Replacements in a minibinder against a DUF6597 protein

The target was a DUF6597 domain-containing transcriptional factor from Clostridioides difficile.

Target sequence: MLKKESIHFINKNRSLIVCEDNFVYLLPCIQLRNWISNFTISFPNQTIISDNYTIIPHGSVTLVFFYDATGLHSLLFGPTTKPKTVGNIANRCDVILIIEFQPAGFFPLIGIQQSELIDKVVPFSIINTSLDLEIKKIFNESLSIDKLILKLEELLISNIKLEYSYEFILAIQLINQNSG

Starting binder, 93 residues: GFINMLKAVLKALLKYFGKKYTKKIEKDFLNLVKDSLKGYKTFNAKKVAKKFYKIAGVTDKKLIDKSSPMLESVFIHLVSKFGPNFDKYEPLF

Modelled complex:
Amino acid sequence: MLKKESIHFINKNRSLIVCEDNFVYLLPCIQLRNWISNFTISFPNQTIISDNYTIIPHGSVTLVFFYDATGLHSLLFGPTTKPKTVGNIANRCDVILIIEFQPAGFFPLIGIQQSELIDKVVPFSIINTSLDLEIKKIFNESLSIDKLILKLEELLISNIKLEYSYEFILAIQLINQNSG
Amino acid sequence: GFINMLKAVLKALLKYFGKKYTKKIEKDFLNLVKDSLKGYKTFNAKKVAKKFYKIAGVTDKKLIDKSSPMLESVFIHLVSKFGPNFDKYEPLF
Repeated sequence: MLKKESIHFINKNRSLIVCEDNFVYLLPCIQLRNWISNFTISFPNQTIISDNYTIIPHGSVTLVFFYDATGLHSLLFGPTTKPKTVGNIANRCDVILIIEFQPAGFFPLIGIQQSELIDKVVPFSIINTSLDLEIKKIFNESLSIDKLILKLEELLISNIKLEYSYEFILAIQLINQNSG
Repeated sequence: GFINMLKAVLKALLKYFGKKYTKKIEKDFLNLVKDSLKGYKTFNAKKVAKKFYKIAGVTDKKLIDKSSPMLESVFIHLVSKFGPNFDKYEPLF
């Protein structure tokens, strides 16, 4: 299981979006960027904050693996069209891995349409049992962030079921680039 | 700007479907997006995608079945990103 100190040993050549004392925000390898937006690894401080933690509306699926006092768990957060309060669960976790999908990357990789998951939170184990177990194995066995991400990327690449057409990728990129 | 981005999205989608970009399709698409953003709290991706196929004149069932998960995801992304702030975008239509 990863420890907070693992952040200090990340390869300097890795594409990082943000690196802080207790979390890192990573770009995936080039082969995954049409399907995966980013990875986050977080080591939450055990500071209890009174919170109605709210998810901001999000047009894509978020896959979360987290380790707490009861073990290793996984949740799939579907696209959201309105804010949703989820409480302070993150503050009680030792380690969190977040896999953020591109808006049109979820279906080609997982095989379920995003429209089936709008505003839902479900255990990932019931969506894709084998991939859930393989990611949990990687998460349990990896002692460095670089090794974890490398193995995770290899697994995700091997699970790609469909290639996009360029036109849908372009449409998503055009929307992403517009700040409004 | 915002409207030019929507026109570029439409151009990409029509290229995928092999359809010509016309002023009528543009007007109908912009109205579909406007209505979807205004009604984002009751948004239905399958219903909106069905309206898009009608606007663009896409009738091939195999192509519709193949493309609908991705087309729905484009509309889900548009609505999730811009619907909550529709008041900001409404004057631009």

All structures and outcomes here were computed from predictions of the binding interface, and none was measured.

The first trial was H77A, in the binder's fourth helix. H77 had rested against target P103, I172 and I175 and formed a hydrogen bond with N176. Predicted engagement of the target waned. A77 reached only I175, and binder S73 lost its hydrogen bond to target Q114. A methyl group probably could not replace the ring's bulk and polar contact in this setting. The starting design remained the parent sequence, the best so far and the basis for further replacements.

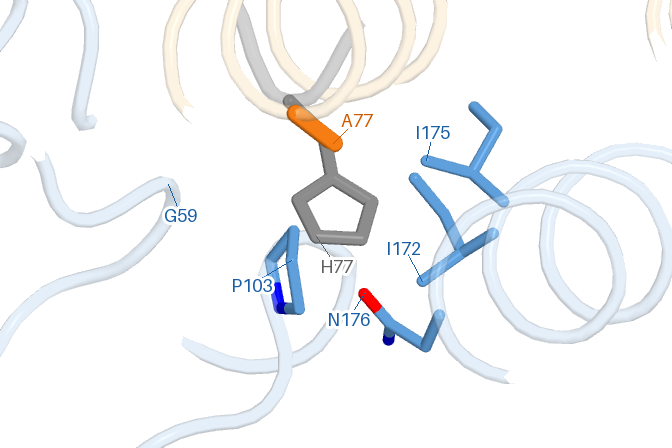
H77A near target P103, I172, I175 and N176, with the old side chain gray, the new one orange and target residues blue. The close-ups each come from a single predicted structure, whose polar contacts are dashed; the description keeps to bonds found in a majority of the models.

Trial 2 made the replacement K15N in the first helix, where the lysine lay against target E167. Checked in silico, it looked like a wash. N15 only grazed E167, and binder Y40 lost contact with target T81. Despite their opposite charges, the lysine and glutamate seemed to add little as a pair. The replacement was not kept.

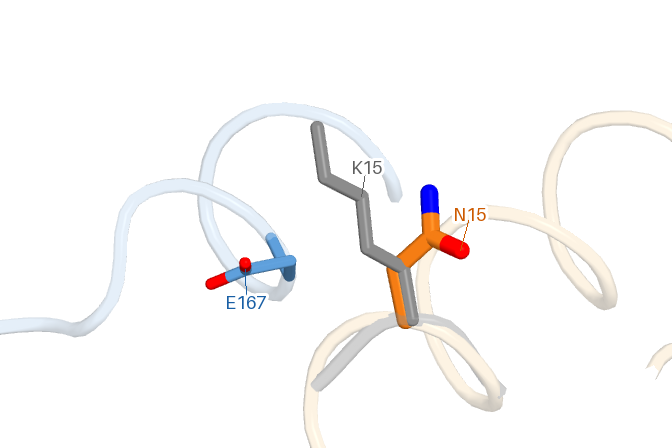
K15N beside target E167.

Trial 3 combined two loop replacements, K41E and P84S. K41 had only brushed target K82, while P84 sat against target P57. Under this pair, predicted binding was better. Both new residues made only glancing contact with those same partners, although binder S80 now met P57. Glutamate may have suited the nearby positive K82, or serine may have relaxed its loop, but the trial did not separate these effects. Both replacements entered the parent sequence.

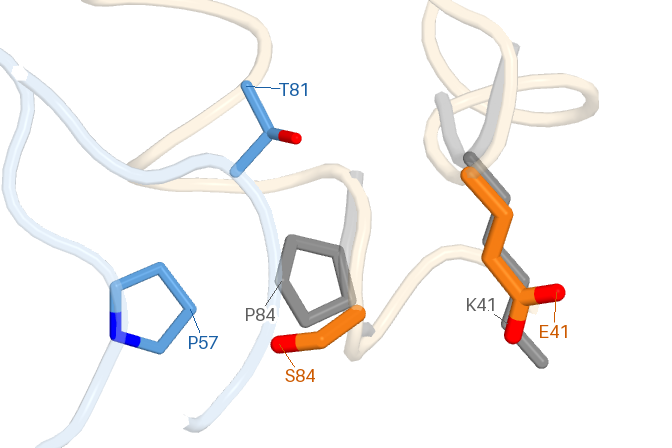
P84S and K41E, with target P57 and T81.

Trial 4 tested I76L in the fourth helix. I76 had nestled among target G59, P79, Q114, S115 and I118. The replacement appeared to have no effect on predicted binding. L76 retained P79, Q114 and I118, and binder Y40 and F43 made new contacts with target T81. The site apparently accepted another hydrophobic side chain of the same size. The parent sequence kept I76.

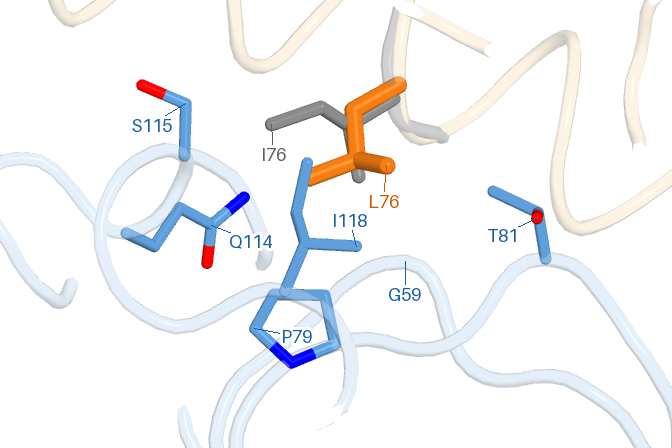
I76L among target G59, P79, Q114, S115 and I118.

Trial 5 introduced S73D, one turn away on that helix. S73 had hydrogen-bonded to target Q114 and the backbone of P103. Built from the parent sequence, the variant was predicted to be the stronger binder. D73 gave up the backbone bond but lay against both Q114 and Y164, hydrogen-bonding to each. Binder E72 also gained a bond to target Q113, while K46 lost one. A short carboxylate probably suited this spot because it could accept hydrogen bonds from both the glutamine amide and the tyrosine hydroxyl. D73 was carried forward.

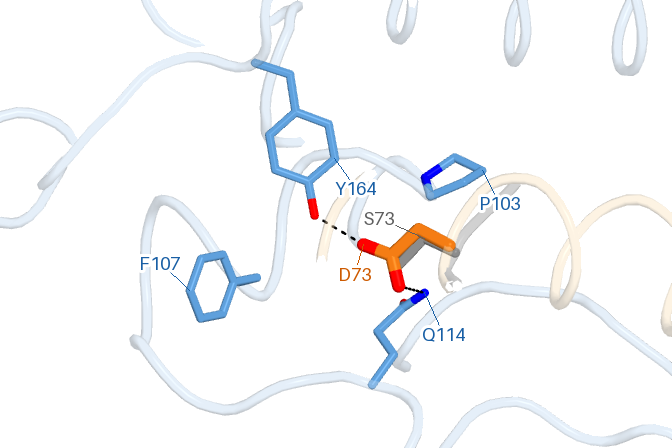
S73D with target P103, Q114 and Y164.

Trial 6 paired M5V in the first helix with S80N in the fourth. M5 had touched target L174, I175 and N178, while S80 lay against P57 and H58 and hydrogen-bonded to the backbone of T80. Predicted engagement waned sharply. V5 no longer reached I175. N80 kept the backbone bond and added contact with G59, but binder I76 lost contact with target Q114 and E72 lost its bond to Q113. The larger residue at 80 may have nudged the helix out of place, although valine could also have contributed. Neither was kept.

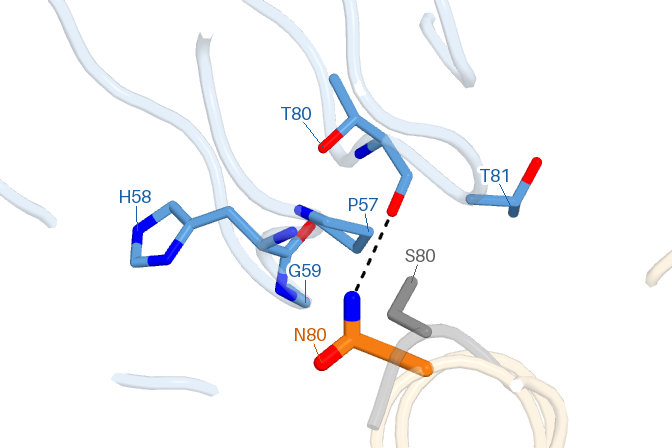
S80N beside target P57, H58, G59 and T80.

Trial 7 combined Y40K and I76S. Y40, in a binder loop, had leaned on target T81 and K82, and I76 still occupied its site by P79 and I118. Checked in silico, the pair looked like a major downgrade. K40 found no lasting partner, S76 merely skimmed S115 and I118, and binder K46 lost its links to target S115 and E116. Serine probably left the site underfilled, and lysine brought a positive charge near K82, so either could have hurt. The parent sequence stood.

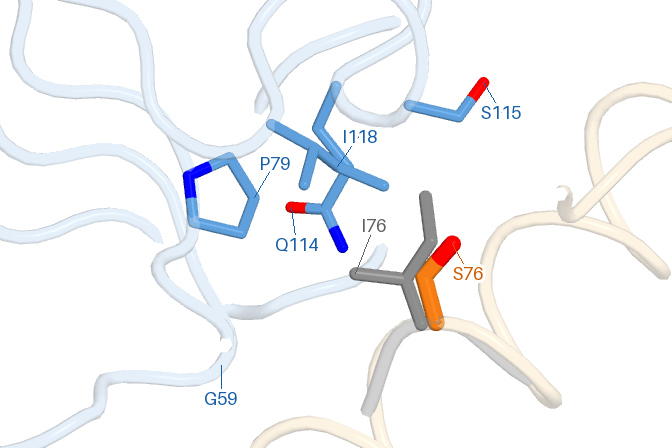
I76S among target G59, P79, Q114, S115 and I118.

Trial 8 made H77A together with S84Y. H77 had contacted target P103, I172, I175 and N176, whereas S84 lay only loosely near P57, T81 and P83. Under these replacements, modelled binding was better. A77 again touched only I175, while Y84 settled against P57 and P83. Aromatic rings often pack well on prolines, so the tyrosine plausibly outweighed the loss of histidine. However, the parent sequence had changed since H77A failed alone, including the arrival of D73 nearby, and alanine might have cost less here. Both were carried forward, with neither isolated as the cause.

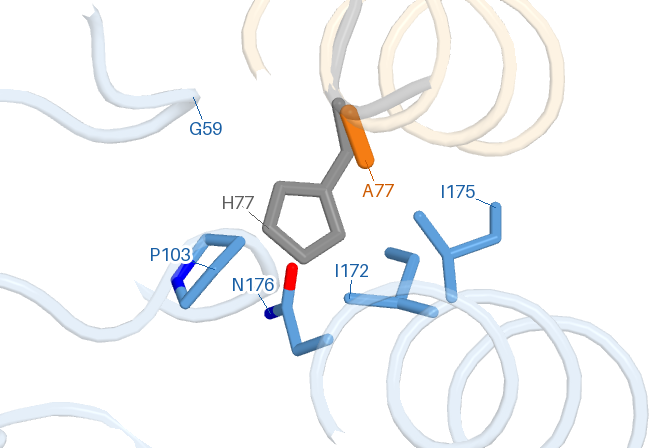
H77A with target P103, I172, I175 and N176.

Trial 9 brought D73F and I76T into the fourth helix. D73 had bridged target Q114 and Y164, and I76 had filled the space by P79 and I118. The pair appeared to impair predicted binding severely. The binder shifted, with F73 against F107, P108, L162 and Y164, and T76 hydrogen-bonded to Q113 instead of filling its former site. Losing a polar anchor and a hydrophobic one together probably unseated the helix. Both replacements were discarded.

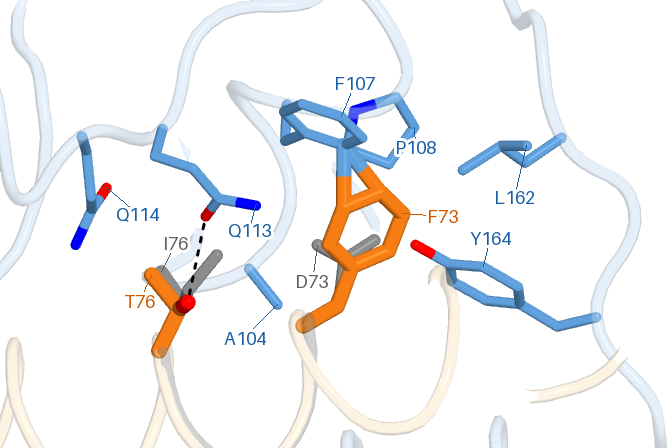
D73F and I76T with target F107, P108, Q113, L162 and Y164, the old binder laid onto the new pose.

Trial 10 tested M5Q and E41D. M5 had rested on target L174, I175 and N178, and E41 on K82. The variant made from the parent sequence was computed to be neither stronger nor weaker. Q5 hydrogen-bonded to the backbone of L174 and I175, while the shorter D41 scarcely reached K82. Glutamine is about as long as methionine and may have traded packing for polar contacts near the end of the target helix. The parent sequence was unchanged.

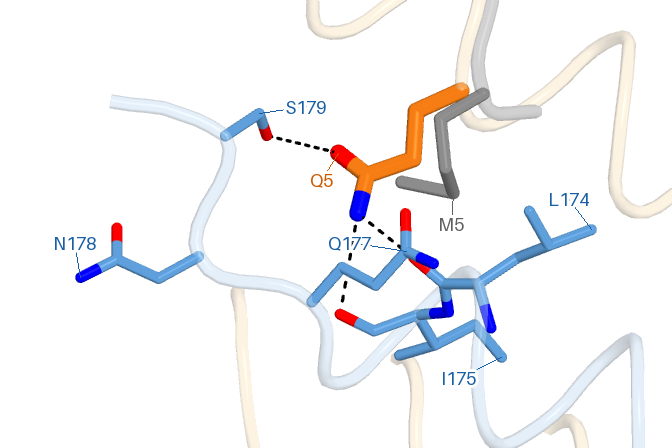
M5Q near target L174, I175 and N178.

Trial 11 restored two starting residues through D73S and Y84P. D73 had bonded to target Q114 and Y164, and Y84 had covered P57 and P83. Predicted engagement fell steeply. S73 held only Q114, P84 touched only P57, and binder E72 lost its bond to target Q113. The result fitted the benefit of aspartate in trial 5 and was consistent with a role for tyrosine, without apportioning the loss. D73 and Y84 stayed.

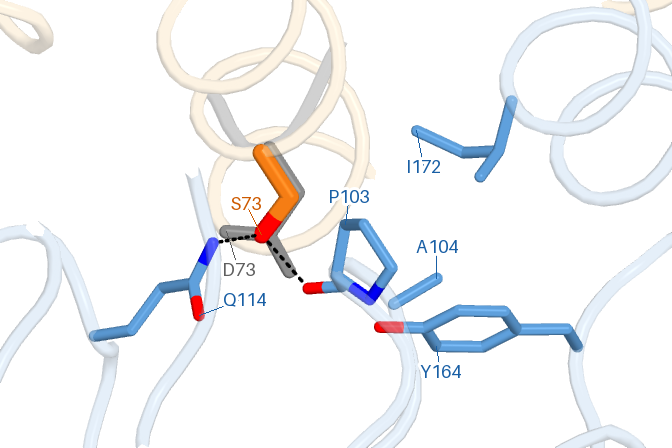
D73S with target P103, Q114 and Y164.

Trial 12 combined F2V near the binder's amino terminus with K46V in its third helix. F2 had brushed target N178, while K46 formed a hydrogen bond with S115 and a salt bridge with E116. In silico, the pair looked like an even trade. V2 met G180, and V46 retained only faint contact with S115. The salt bridge seemed dispensable, unless the other replacement had masked its loss. Neither was adopted.

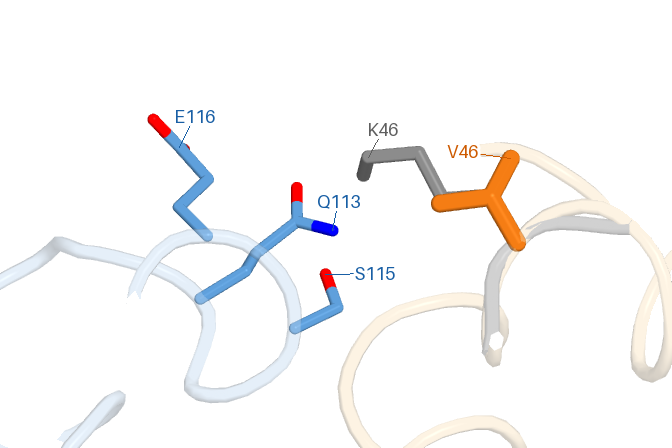
K46V beside target Q113, S115 and E116.

Trial 13 changed the same lysine alone with K46Y, again replacing the partner of target S115 and E116. Under K46Y, predicted binding was unaffected. Y46 made no persistent contact with the target, which supported the view that the lysine's bonds added little. Salt bridges open to water often contribute weakly, since water solvates the separated charges well. The parent sequence retained K46.

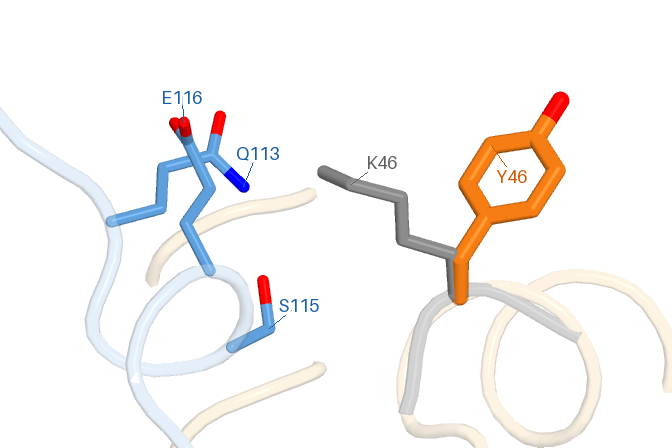
K46Y beside target Q113, S115 and E116.

Trial 14 paired D73Q with L78N, both in the fourth helix. D73 had linked target Q114 and Y164, and L78 had lain against I175. The replacements appeared to weaken predicted binding greatly. Q73 still bonded to Q114 but lost Y164, reaching instead to I172 and the backbone of G59 and P103. N78 hardly met I175. The new hydrogen bonds evidently did not make up for the missing aspartate, the missing hydrophobic leucine, or both. The variant was set aside.

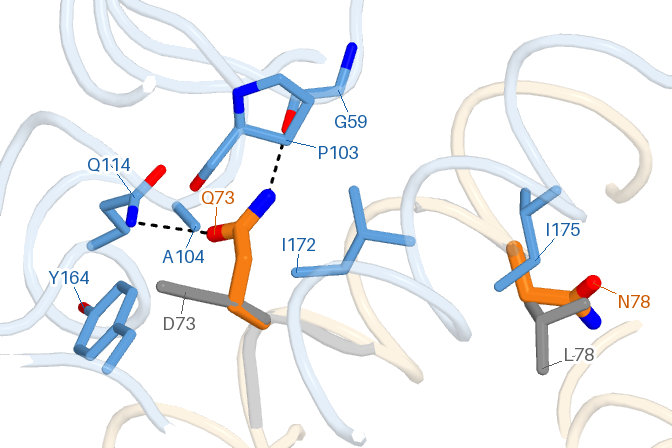
D73Q and L78N with target G59, P103, Q114, Y164, I172 and I175.

Trial 15 reversed a charge with K15D, where the binder's lysine lay against target E167. Derived from the parent sequence, this variant was expected to bind about as well. D15 had little contact with E167, so the like charges may simply have stayed apart. Together with K15N, this suggested a tolerant position. K15 remained.

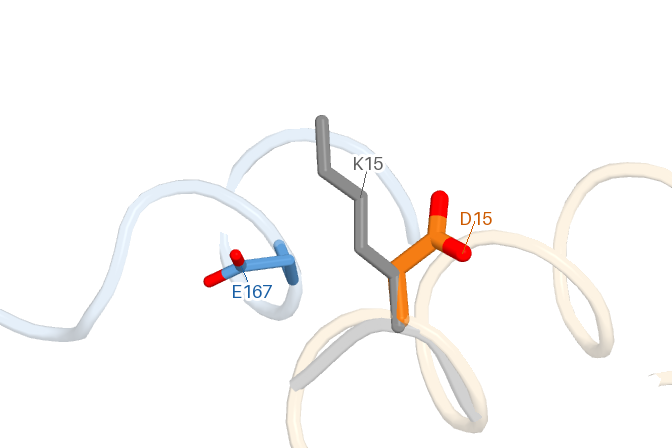
K15D beside target E167.

Trial 16 made P69V and E72Y in the fourth helix. P69 had touched target F107 and Q113, and E72 had hydrogen-bonded to Q113 and S115. Predicted engagement persisted essentially unchanged. V69 kept proline's partners, and Y72 lay against S115 without the hydrogen bonds. Valine probably supplied a similar small nonpolar surface, while the glutamate's bonds were either minor or offset by the ring's packing. Neither replacement was carried forward.

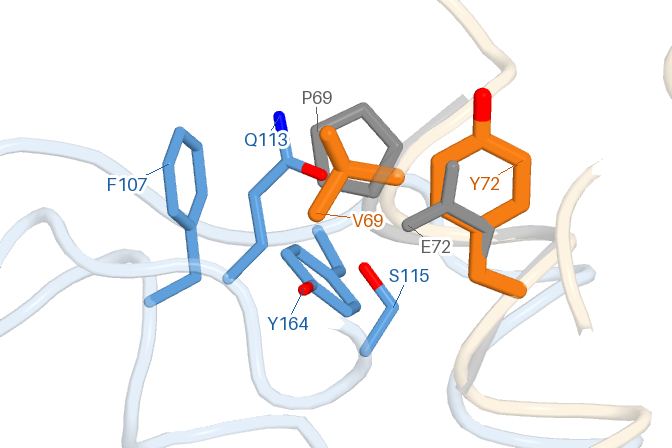
P69V and E72Y with target F107, Q113 and S115.

Trial 17 combined F2I and S80D. F2 had only grazed target N178, while S80 sat against H58 and hydrogen-bonded to the backbone of H58 and T80. Checked in silico, the pair looked like a large step down. I2 remained as peripheral as phenylalanine. D80 touched H58 and G59 but exchanged serine's bonds for one to the G59 backbone, and binder F43 lost contact with target I118. Since F2V had been tolerated in a pair and S80N had also accompanied a large loss, position 80 was the likelier cause. Its niche probably suited a small hydroxyl better than a larger group. Both replacements were dropped.

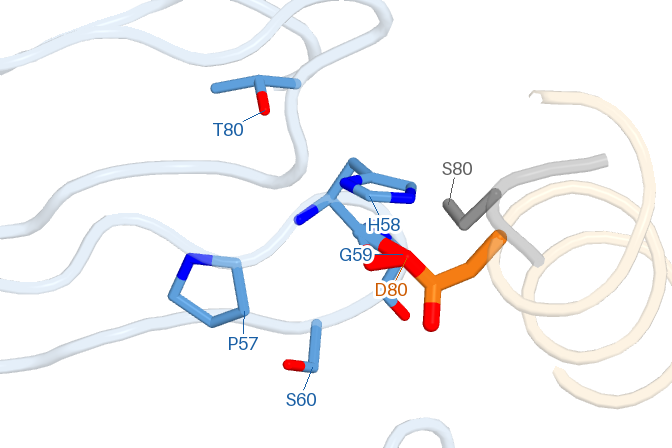
S80D beside target P57, H58, G59 and T80.

The best design overall was the one from trial 8, carrying K41E, S73D, H77A and P84Y relative to the start. It was predicted to bind far better than the starting design, with a confidently modelled interface.

Final sequence: GFINMLKAVLKALLKYFGKKYTKKIEKDFLNLVKDSLKGYETFNAKKVAKKFYKIAGVTDKKLIDKSSPMLEDVFIALVSKFGYNFDKYEPLF

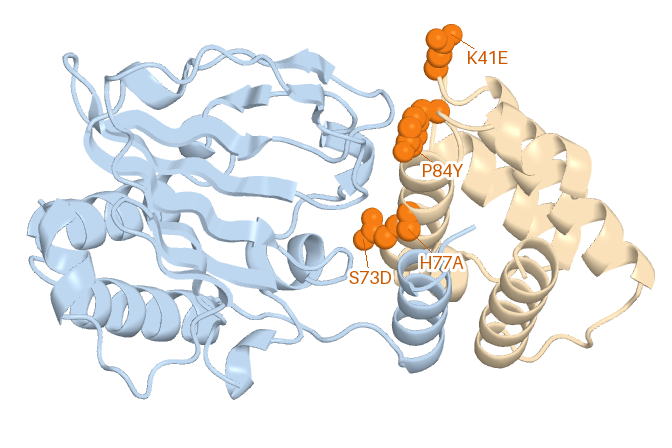
The final complex, with the target pale blue, the binder pale orange and side chains that differ from the start as orange spheres.

The predictions favored a binder whose fourth helix carried the central contacts. The clearest preference was aspartate at binder position 73, bridging target Q114 and Y164. They also favored isoleucine or leucine at 76, by target P79 and I118, and, on evidence from paired replacements, serine at 80 against the H58 and T80 backbone and tyrosine at 84 over P57 and P83. Alanine at 77 did well alongside D73 and Y84 but poorly in the starting design. Binder V9, L13, Y16, M70, L71 and V74 covered the target's nonpolar face from F168 to I175, though they were never varied.

Binder positions 15 and 46 tolerated quite different side chains, and 2, 5, 41, 69 and 72 each accepted a replacement within a pair. The changes to avoid, all seen in pairs with large predicted losses, were serine, phenylalanine or glutamine in place of D73, small polar residues at 76, and asparagine or aspartate at 80. M5V, Y40K, L78N and the return to proline at 84 remained suspect as well. Overall, the predictions favored well-fitted side chains along the central helix more than charge pairing with target E116 or E167.